Interviewer: The target is an ATP-binding protein from Microbacteriaceae.

Target sequence: MSAARTEFDVPATVESLDVVQDRFAVWWDALGIDDVRLRFGLETALAEIAANIVEHTRRTDREAGRGYTVVLDATADELVAVLTDNGRPADVDLRAVTMADVDEESGRGLALAIAALDRLEHRHEDGHNIWTLACSR

Starting nanobody, numbered sequentially along the chain: QVQLVESGGGLVQAGGSLRLSCAASGSISSIFGMGWYRQAPGKQRELVATIVLSGSTVYADSVKGRFTISRDNAKNTVYLQMNSLKPEDTAVYYCRHLIQDGGTMEAYWGQGTQVTVSS

The two are predicted to dock like this:
């Protein structure tokens, strides 16, 4: 079975977050999925992870040319996003994100992301942080 | 091994109320989100309500103002209070917990409980 897959690179900058959103929208629209809540959940989770990469890079690594690769892939059963950067190891504690003093807007976005995801994984290997987001379609 | 057990479903007349509960058991390290989904015959499973660890909630538009999600973290239990029930609320209701294992969070699902709302 063929799968809808797109891959693109962006700089780890605040300006690139809009690019990720725009490329997600194009990819999503091409899938023909009529599930608004799934879209918002996956889109929100993707945006949060991309923003985390930008913030982590800004705080820990000021080297020019830092970026990340986004892969969006849809099979018959699953939607998967993989983000791979080349920054220093991220110490991600998803408990801390959900336990933090979060305003209503931030908490609602996270609740939508959690409702959409079947799996969220982070690891650091060979100089890359790798984030995997998966949900059933 | 984690198991989720729903209870509280049944048959109720339109306008009535039901309270669902879902307890998680087994070797559980962290639960990050709890929620309820439903599936009517011939339809896709849809989100009804979710609550995250901070207490933030999301509801489907079709149940806002009628359903209330709550939790008891000490018992790893989520509840759904369903008021002003309508025939279109008839479905199998599934609980879902998003549980962390190391660097991964994964969803676990219950077996489902039938809710039937008669007119």
């Amino acid at each position: 079975m063929s799968a809808a897959r797109t891959e693109f690179d962006v700089p780890a900058t605040v300006e690139s977050l809009d690019v990720v959103q725009d490329r997600f929208a194009v990819w999503w629209d091409a899938l023909g999925i009529d599930d608004v809540r799934l879209r918002f959940g996956l889109e929100t989770a993707l945006a949060e992870i991309a923003a985390n990469i930008v913030e982590h890079t800004r705080r820990t690594d000021r080297e020019a040319g830092r970026g990340y690769t986004v892969v969006l892939d849809a099979t018959a059963d699953e939607l998967v996003a993989v983000l791979t950067d080349n920054g220093r190891p991220a110490d991600v504690d998803l408990r801390a994100v959900t336990m933090a003093d979060v305003d209503e807007e931030s908490g609602r976005g996270l609740a939508l992301a959690i409702a959409a995801l079947d799996r969220l994984e982070h690891r650091h290997e060979d100089g890359h942080n790798i984030w995997t987001l998966a949900c059933s379609r | 091994q984690v198991q989720l057990v729903e209870s509280g479903g049944g048959l109720v007349q339109a306008g009535g109320s039901l309270r669902l509960s879902c307890a998680a058991s087994g070797s559980i390290s962290s639960i990050f989100g709890m929620g309820w989904y439903r599936q009517a015959p011939g339809k896709q499973r849809e989100l009804v309500a979710t609550i995250v660890l901070s207490g933030s909630t999301v509801y489907a538009d079709s149940v806002k103002g009628r359903f209330t999600i709550s939790r008891d973290n000490a018992k790893n239990t989520v509840y759904l209070q369903m008021n002003s029930l309508k025939p279109e609320d008839t479905a199998v209701y599934y609980c879902r917990h998003l549980i962390q294992d190391g660097g991964t969070m994964e969803a676990y699902w219950g077996q489902g409980t039938q809710v039937t709302v008669s007119s």

Designer: Every structure and outcome here comes from a computer prediction, not from a measurement.

Interviewer: What's the predicted binding outcome of F32L+A107V in the nanobody?

Designer: A reduction. Position 32 in CDR1 trades an aromatic ring for a smaller aliphatic side chain, and position 107 in CDR3 gains bulk. Neither the start nor this variant docks in a reliable way, so contacts can't explain the decline. The starting sequence remains our template, the best design so far.

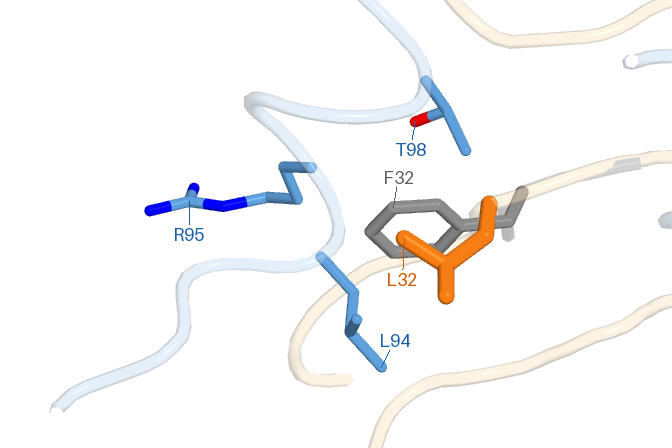
Binder substitution F32L near target L94, R95 and T98, with the old side chain gray, the new one orange and target residues blue. Dashes in these pictures mark polar contacts in a single prediction; some don't hold up in repeat predictions, and the text doesn't count them.

Interviewer: Does S30D+L53V hurt or help predicted binding?

Designer: Neither. The variant adds a negative charge to CDR1 and shortens a hydrophobic side chain in CDR2, but its placement on the target is still uncertain. We keep the template.

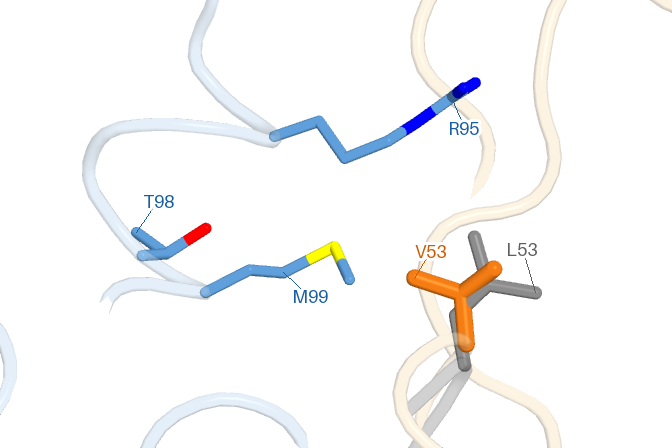
Binder substitution L53V with target R95, T98 and M99.

Interviewer: Would you call R96F+M105F beneficial, detrimental or neutral?

Designer: Detrimental, by prediction. Aromatic rings replace a charged side chain and a flexible one in CDR3. There is still no trustworthy arrangement of the two proteins from which to read a cause, and neither substitution is kept.

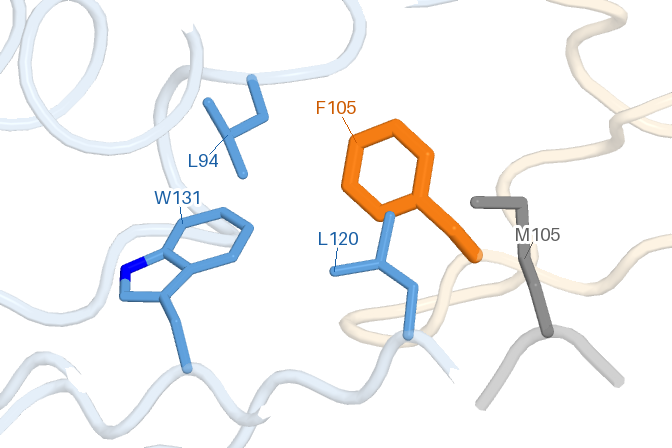
Binder substitution M105F with target L94, L120 and W131.

Interviewer: Which direction does modelled binding move with T104V?

Designer: Upward, and the nanobody now settles into a credible position. V104 in CDR3 lies against R119 and E121 on a target strand. Valine has nearly the shape of threonine, with a methyl in place of the hydroxyl, so it may suit the nonpolar stems of those charged side chains better. This variant becomes the template.

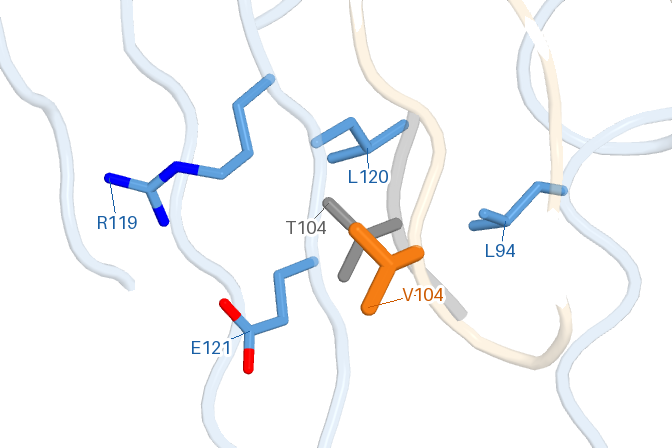
Binder substitution T104V with target L94, R119, L120 and E121.

Interviewer: I'm tempted to skip Y59G. Would that mean missing a better binder?

Designer: Yes, it is predicted to bind better, and it joins the template. Position 59 in CDR2 hydrogen-bonds to target R37 through its backbone, which works with either residue. Elsewhere, binder K64 no longer sits close to target R108. Removing the ring may let this region adjust and ease the repulsion between those positive charges.

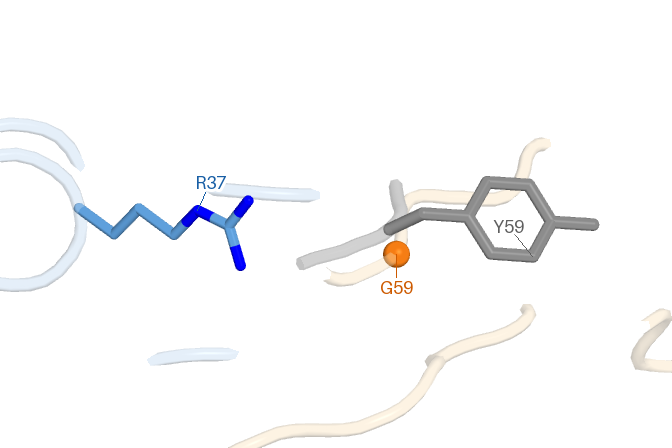
Binder substitution Y59G with target R37.

Interviewer: What happens to binding when the nanobody carries F32L+S56I?

Designer: It is expected to improve. Binder S56 has no lasting contact, whereas I56 rests on G107 and R108 of a target helix. Its neighbors engage too: the T57 backbone hydrogen-bonds to target R108, V58 leans on that same arginine, and framework L47 meets target A115. Position 32 shifts from target T98 and I114 to R95, while binder R96 loses a salt bridge to target D118.

Better coverage of the helix plausibly outweighs that loss, though I can't divide the credit between the substitutions. Both are carried forward.

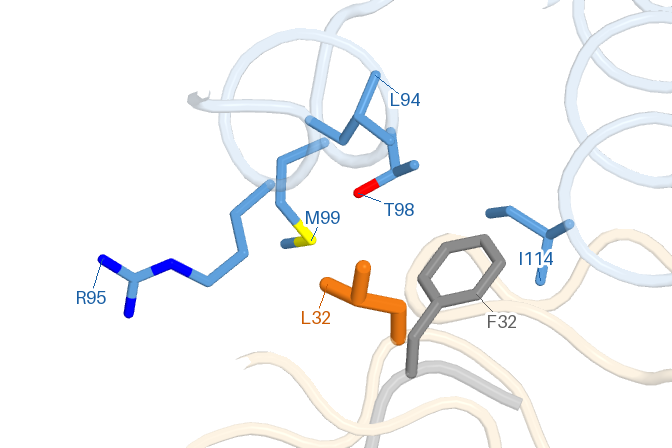
Binder substitution F32L with target L94, R95, T98, M99 and I114.

Interviewer: What outcome is predicted for L53Y+E106D?

Designer: A reduction, so the template stands. Binder L53 lies against target R95 and M99; tyrosine keeps the M99 contact and hydrogen-bonds to R95 instead. In CDR3, E106 only grazes target D118 and R119, while D106 forms a salt bridge with R119. These look like gains, so the contacts don't readily explain the result. Polar groups must shed water to pair up, and perhaps these pairings don't repay that cost.

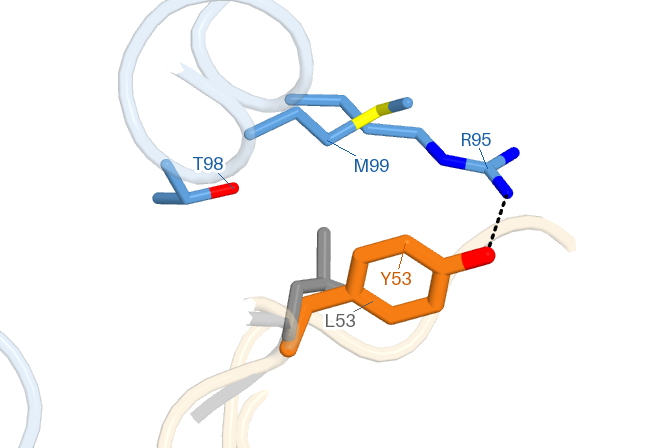
Binder substitution L53Y with target R95, T98 and M99.

Interviewer: Does the model say L32F+M105L hurts or helps?

Designer: It hurts. The restored F32 touches target L94 instead of R95. Binder L105 does what methionine does, contacting target L94 and L120 and bonding backbone to backbone with L120. Binder V104 gains contact with target R119, but T57 loses its hydrogen bond to target R108. The ring or the branched leucine may nudge the nanobody out of place. We keep neither.

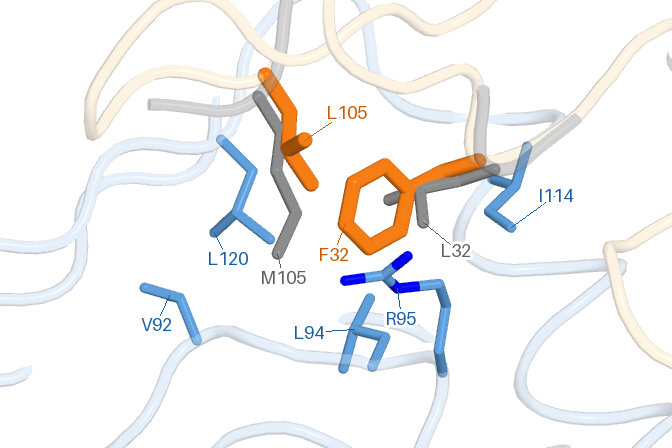
Binder substitutions M105L and L32F with target V92, L94, R95, I114 and L120.

Interviewer: Choose a label for G59Y+E106R: beneficial, detrimental or neutral.

Designer: Detrimental in the prediction. Binder Y59 retains the backbone bond to target R37, while R106 turns a marginal contact into a positive charge close to target R119. Binder T57 loses its bond to target R108, and V58 comes away from target A111. Charge repulsion could contribute, but the variant also undoes the favorable Y59G, so I can't single out the arginine. The template is unchanged.

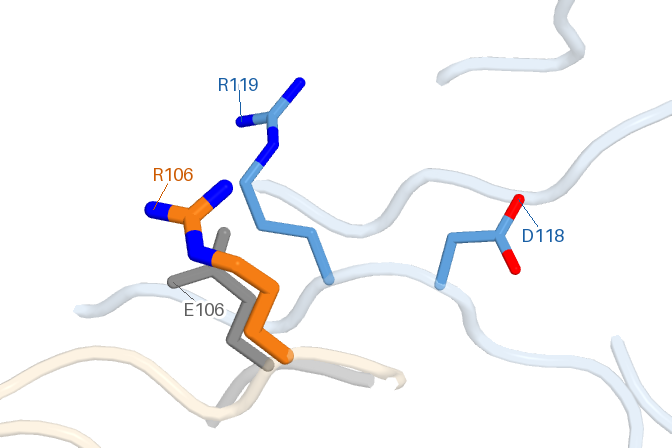
Binder substitution E106R with target D118 and R119.

Interviewer: Which way does S54Y move computed binding?

Designer: Downward. Binder S54 in CDR2 just brushes target T98 and M99, and tyrosine makes fuller contact with both. However, binder L53 loses target M99, and both I56 and T57 lose their hold on target R108. The large ring seems to gain its own contacts by displacing the rest of the loop. Serine stays.

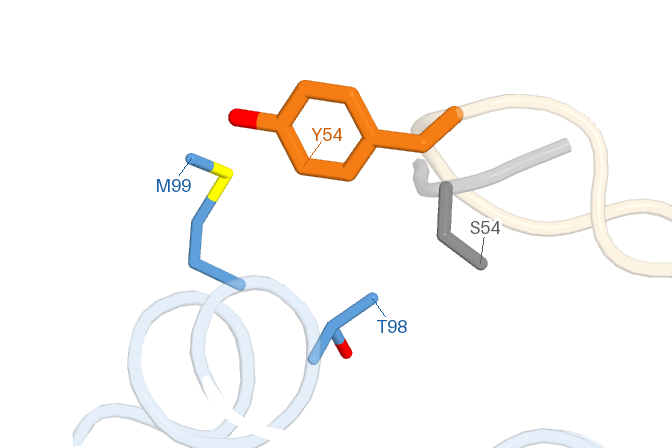
Binder substitution S54Y with target T98 and M99.

Interviewer: Suppose I drop M105A+E106R from the panel. Would I miss a better binder?

Designer: Yes, predicted binding rises, and this is the new template. Binder A105 gives up methionine's side-chain contacts with target L94 and L120 but preserves the backbone bond to L120. R106 is again near the like charge of target R119, and now also lies against that side chain. Binder L32 gains target L94 and T98. The costs are the T57 bond to target R108 and the links from binder G59 and D61 to target R37.

A smaller residue at 105 may let the nanobody settle differently. Since E106R appears in both a losing and a winning pair, its own effect is unresolved.

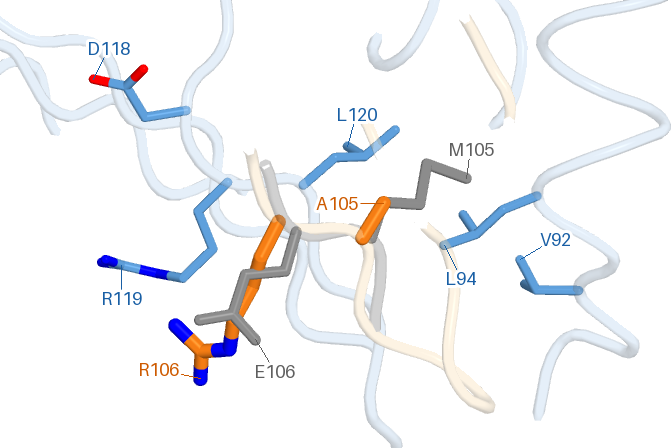
Binder substitutions M105A and E106R with target V92, L94, D118, R119 and L120.

Interviewer: What happens to binding with L98I?

Designer: It is predicted to deteriorate sharply, so leucine stays. Both residues at this CDR3 position touch target I114, and the contacts alone don't account for so large a drop. Isoleucine branches closer to the backbone, which may fit poorly here even though it is the same size and similarly hydrophobic.

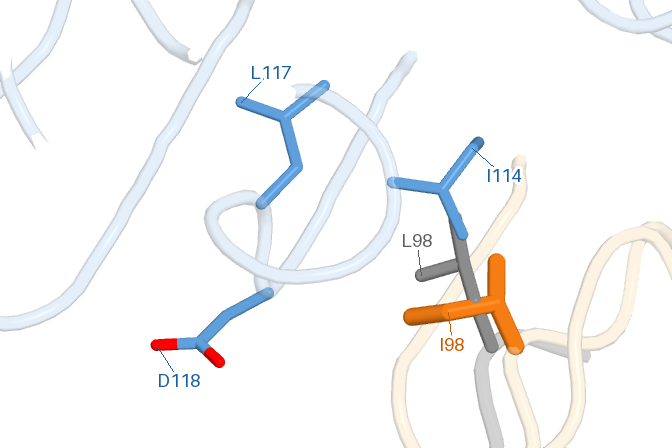
Binder substitution L98I with target I114, L117 and D118.

Interviewer: And the modelled outcome of M34Q+L98F?

Designer: An improvement, and both enter the template. Where binder L98 reaches only target I114, F98 spreads across I114, L117, R119 and L120. Binder V104 also picks up target R119, although R96 loses a hydrogen bond to the target A115 backbone. Position 34 in CDR1 has no consistent target contact as either residue. The ring covering a largely hydrophobic patch is the likelier cause, but an indirect effect of Q34 remains possible.

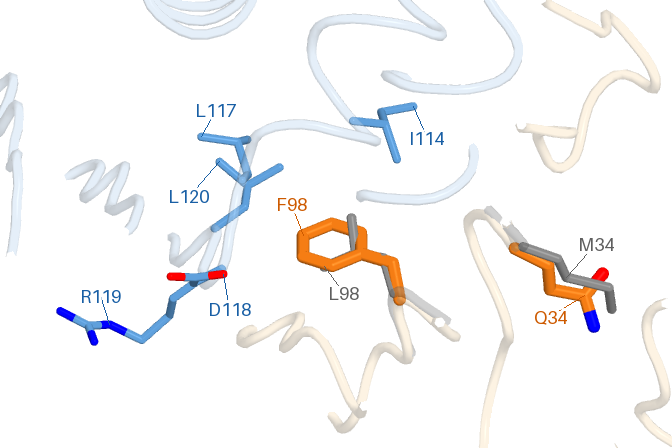
Binder substitutions L98F and M34Q with target I114, L117, D118, R119 and L120.

Interviewer: Say whether F98N hurts or helps.

Designer: It hurts predicted binding badly, and we retain phenylalanine. Binder N98 still touches target I114 and hydrogen-bonds to the L117 backbone, but the ring's broad coverage is gone. Binder S30 and V104 also lose target R95 and R119, respectively. Binder R96 regains its bond to the target A115 backbone and its salt bridge with D118, yet these don't compensate. That suggests this patch needs nonpolar surface of the right shape more than extra polar bonds.

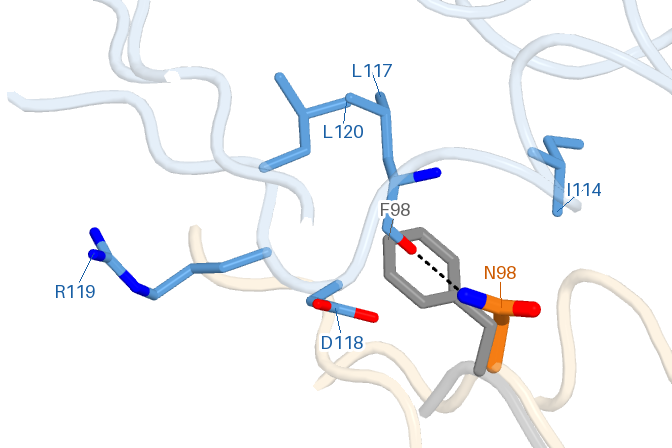
Binder substitution F98N with target I114, L117, D118, R119 and L120.

Interviewer: Is A105G+R106T beneficial, detrimental or neutral?

Designer: Detrimental, according to the model. Binder G105 keeps the backbone bond to target L120, but T106 loses arginine's contact with target R119 and only skims D118. Binder T50 gains target A111. Glycine may loosen the stretch that pairs with the target strand, or the lost arginine contact may matter; the pair doesn't separate these. The template stays.

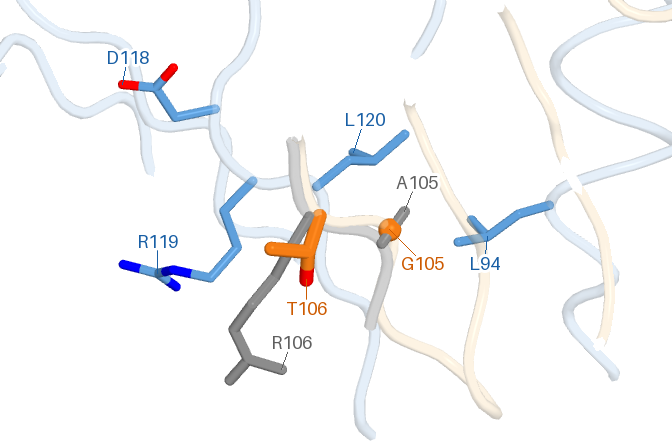
Binder substitutions A105G and R106T with target L94, D118, R119 and L120.

Interviewer: Which design comes out best overall?

Designer: The one carrying F32L+M34Q+S56I+Y59G+L98F+T104V+M105A+E106R. Its predicted binding is far better than the start's, and its interface is modelled with confidence.

Final sequence: QVQLVESGGGLVQAGGSLRLSCAASGSISSILGQGWYRQAPGKQRELVATIVLSGITVGADSVKGRFTISRDNAKNTVYLQMNSLKPEDTAVYYCRHFIQDGGVARAYWGQGTQVTVSS

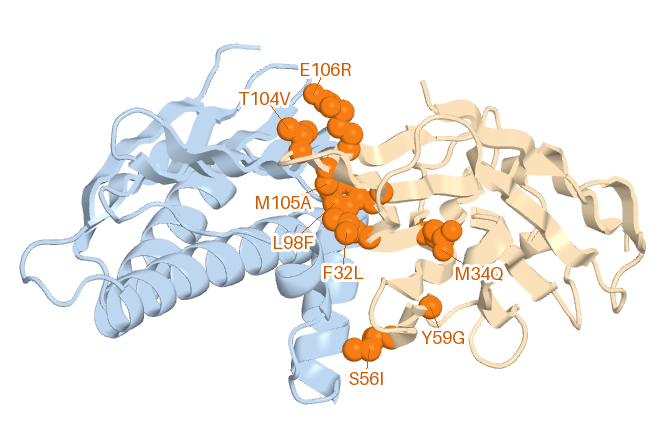
The final complex, with the target pale blue, the binder pale orange and side chains that differ from the start as orange spheres.

Interviewer: So what does this target want from a binder?

Designer: The predictions favor a CDR3 that runs along the target's strand, with binder G103, A105 and A107 bonding backbone to backbone with target H122, L120 and D118. Along that stretch they favor valine at 104, with alanine at 105 and arginine at 106 as a pair. The clearest side-chain preference is at binder 98, where phenylalanine covers target I114, L117, R119 and L120. Nearby, binder R96 and framework Y37 hydrogen-bond to the target backbone.

On the helices, they favor aliphatic side chains: binder L32 and L53 around target R95, T98 and M99, and V52, I56 and V58 along the stretch from target G107 to I114. Binder 54 does better small, and 59 as glycine.

They disfavor isoleucine or asparagine at binder 98 and tyrosine at 54. An added salt bridge or hydrogen bond is no guarantee of better predicted binding here, where close nonpolar fit and backbone pairing appear to carry the interface.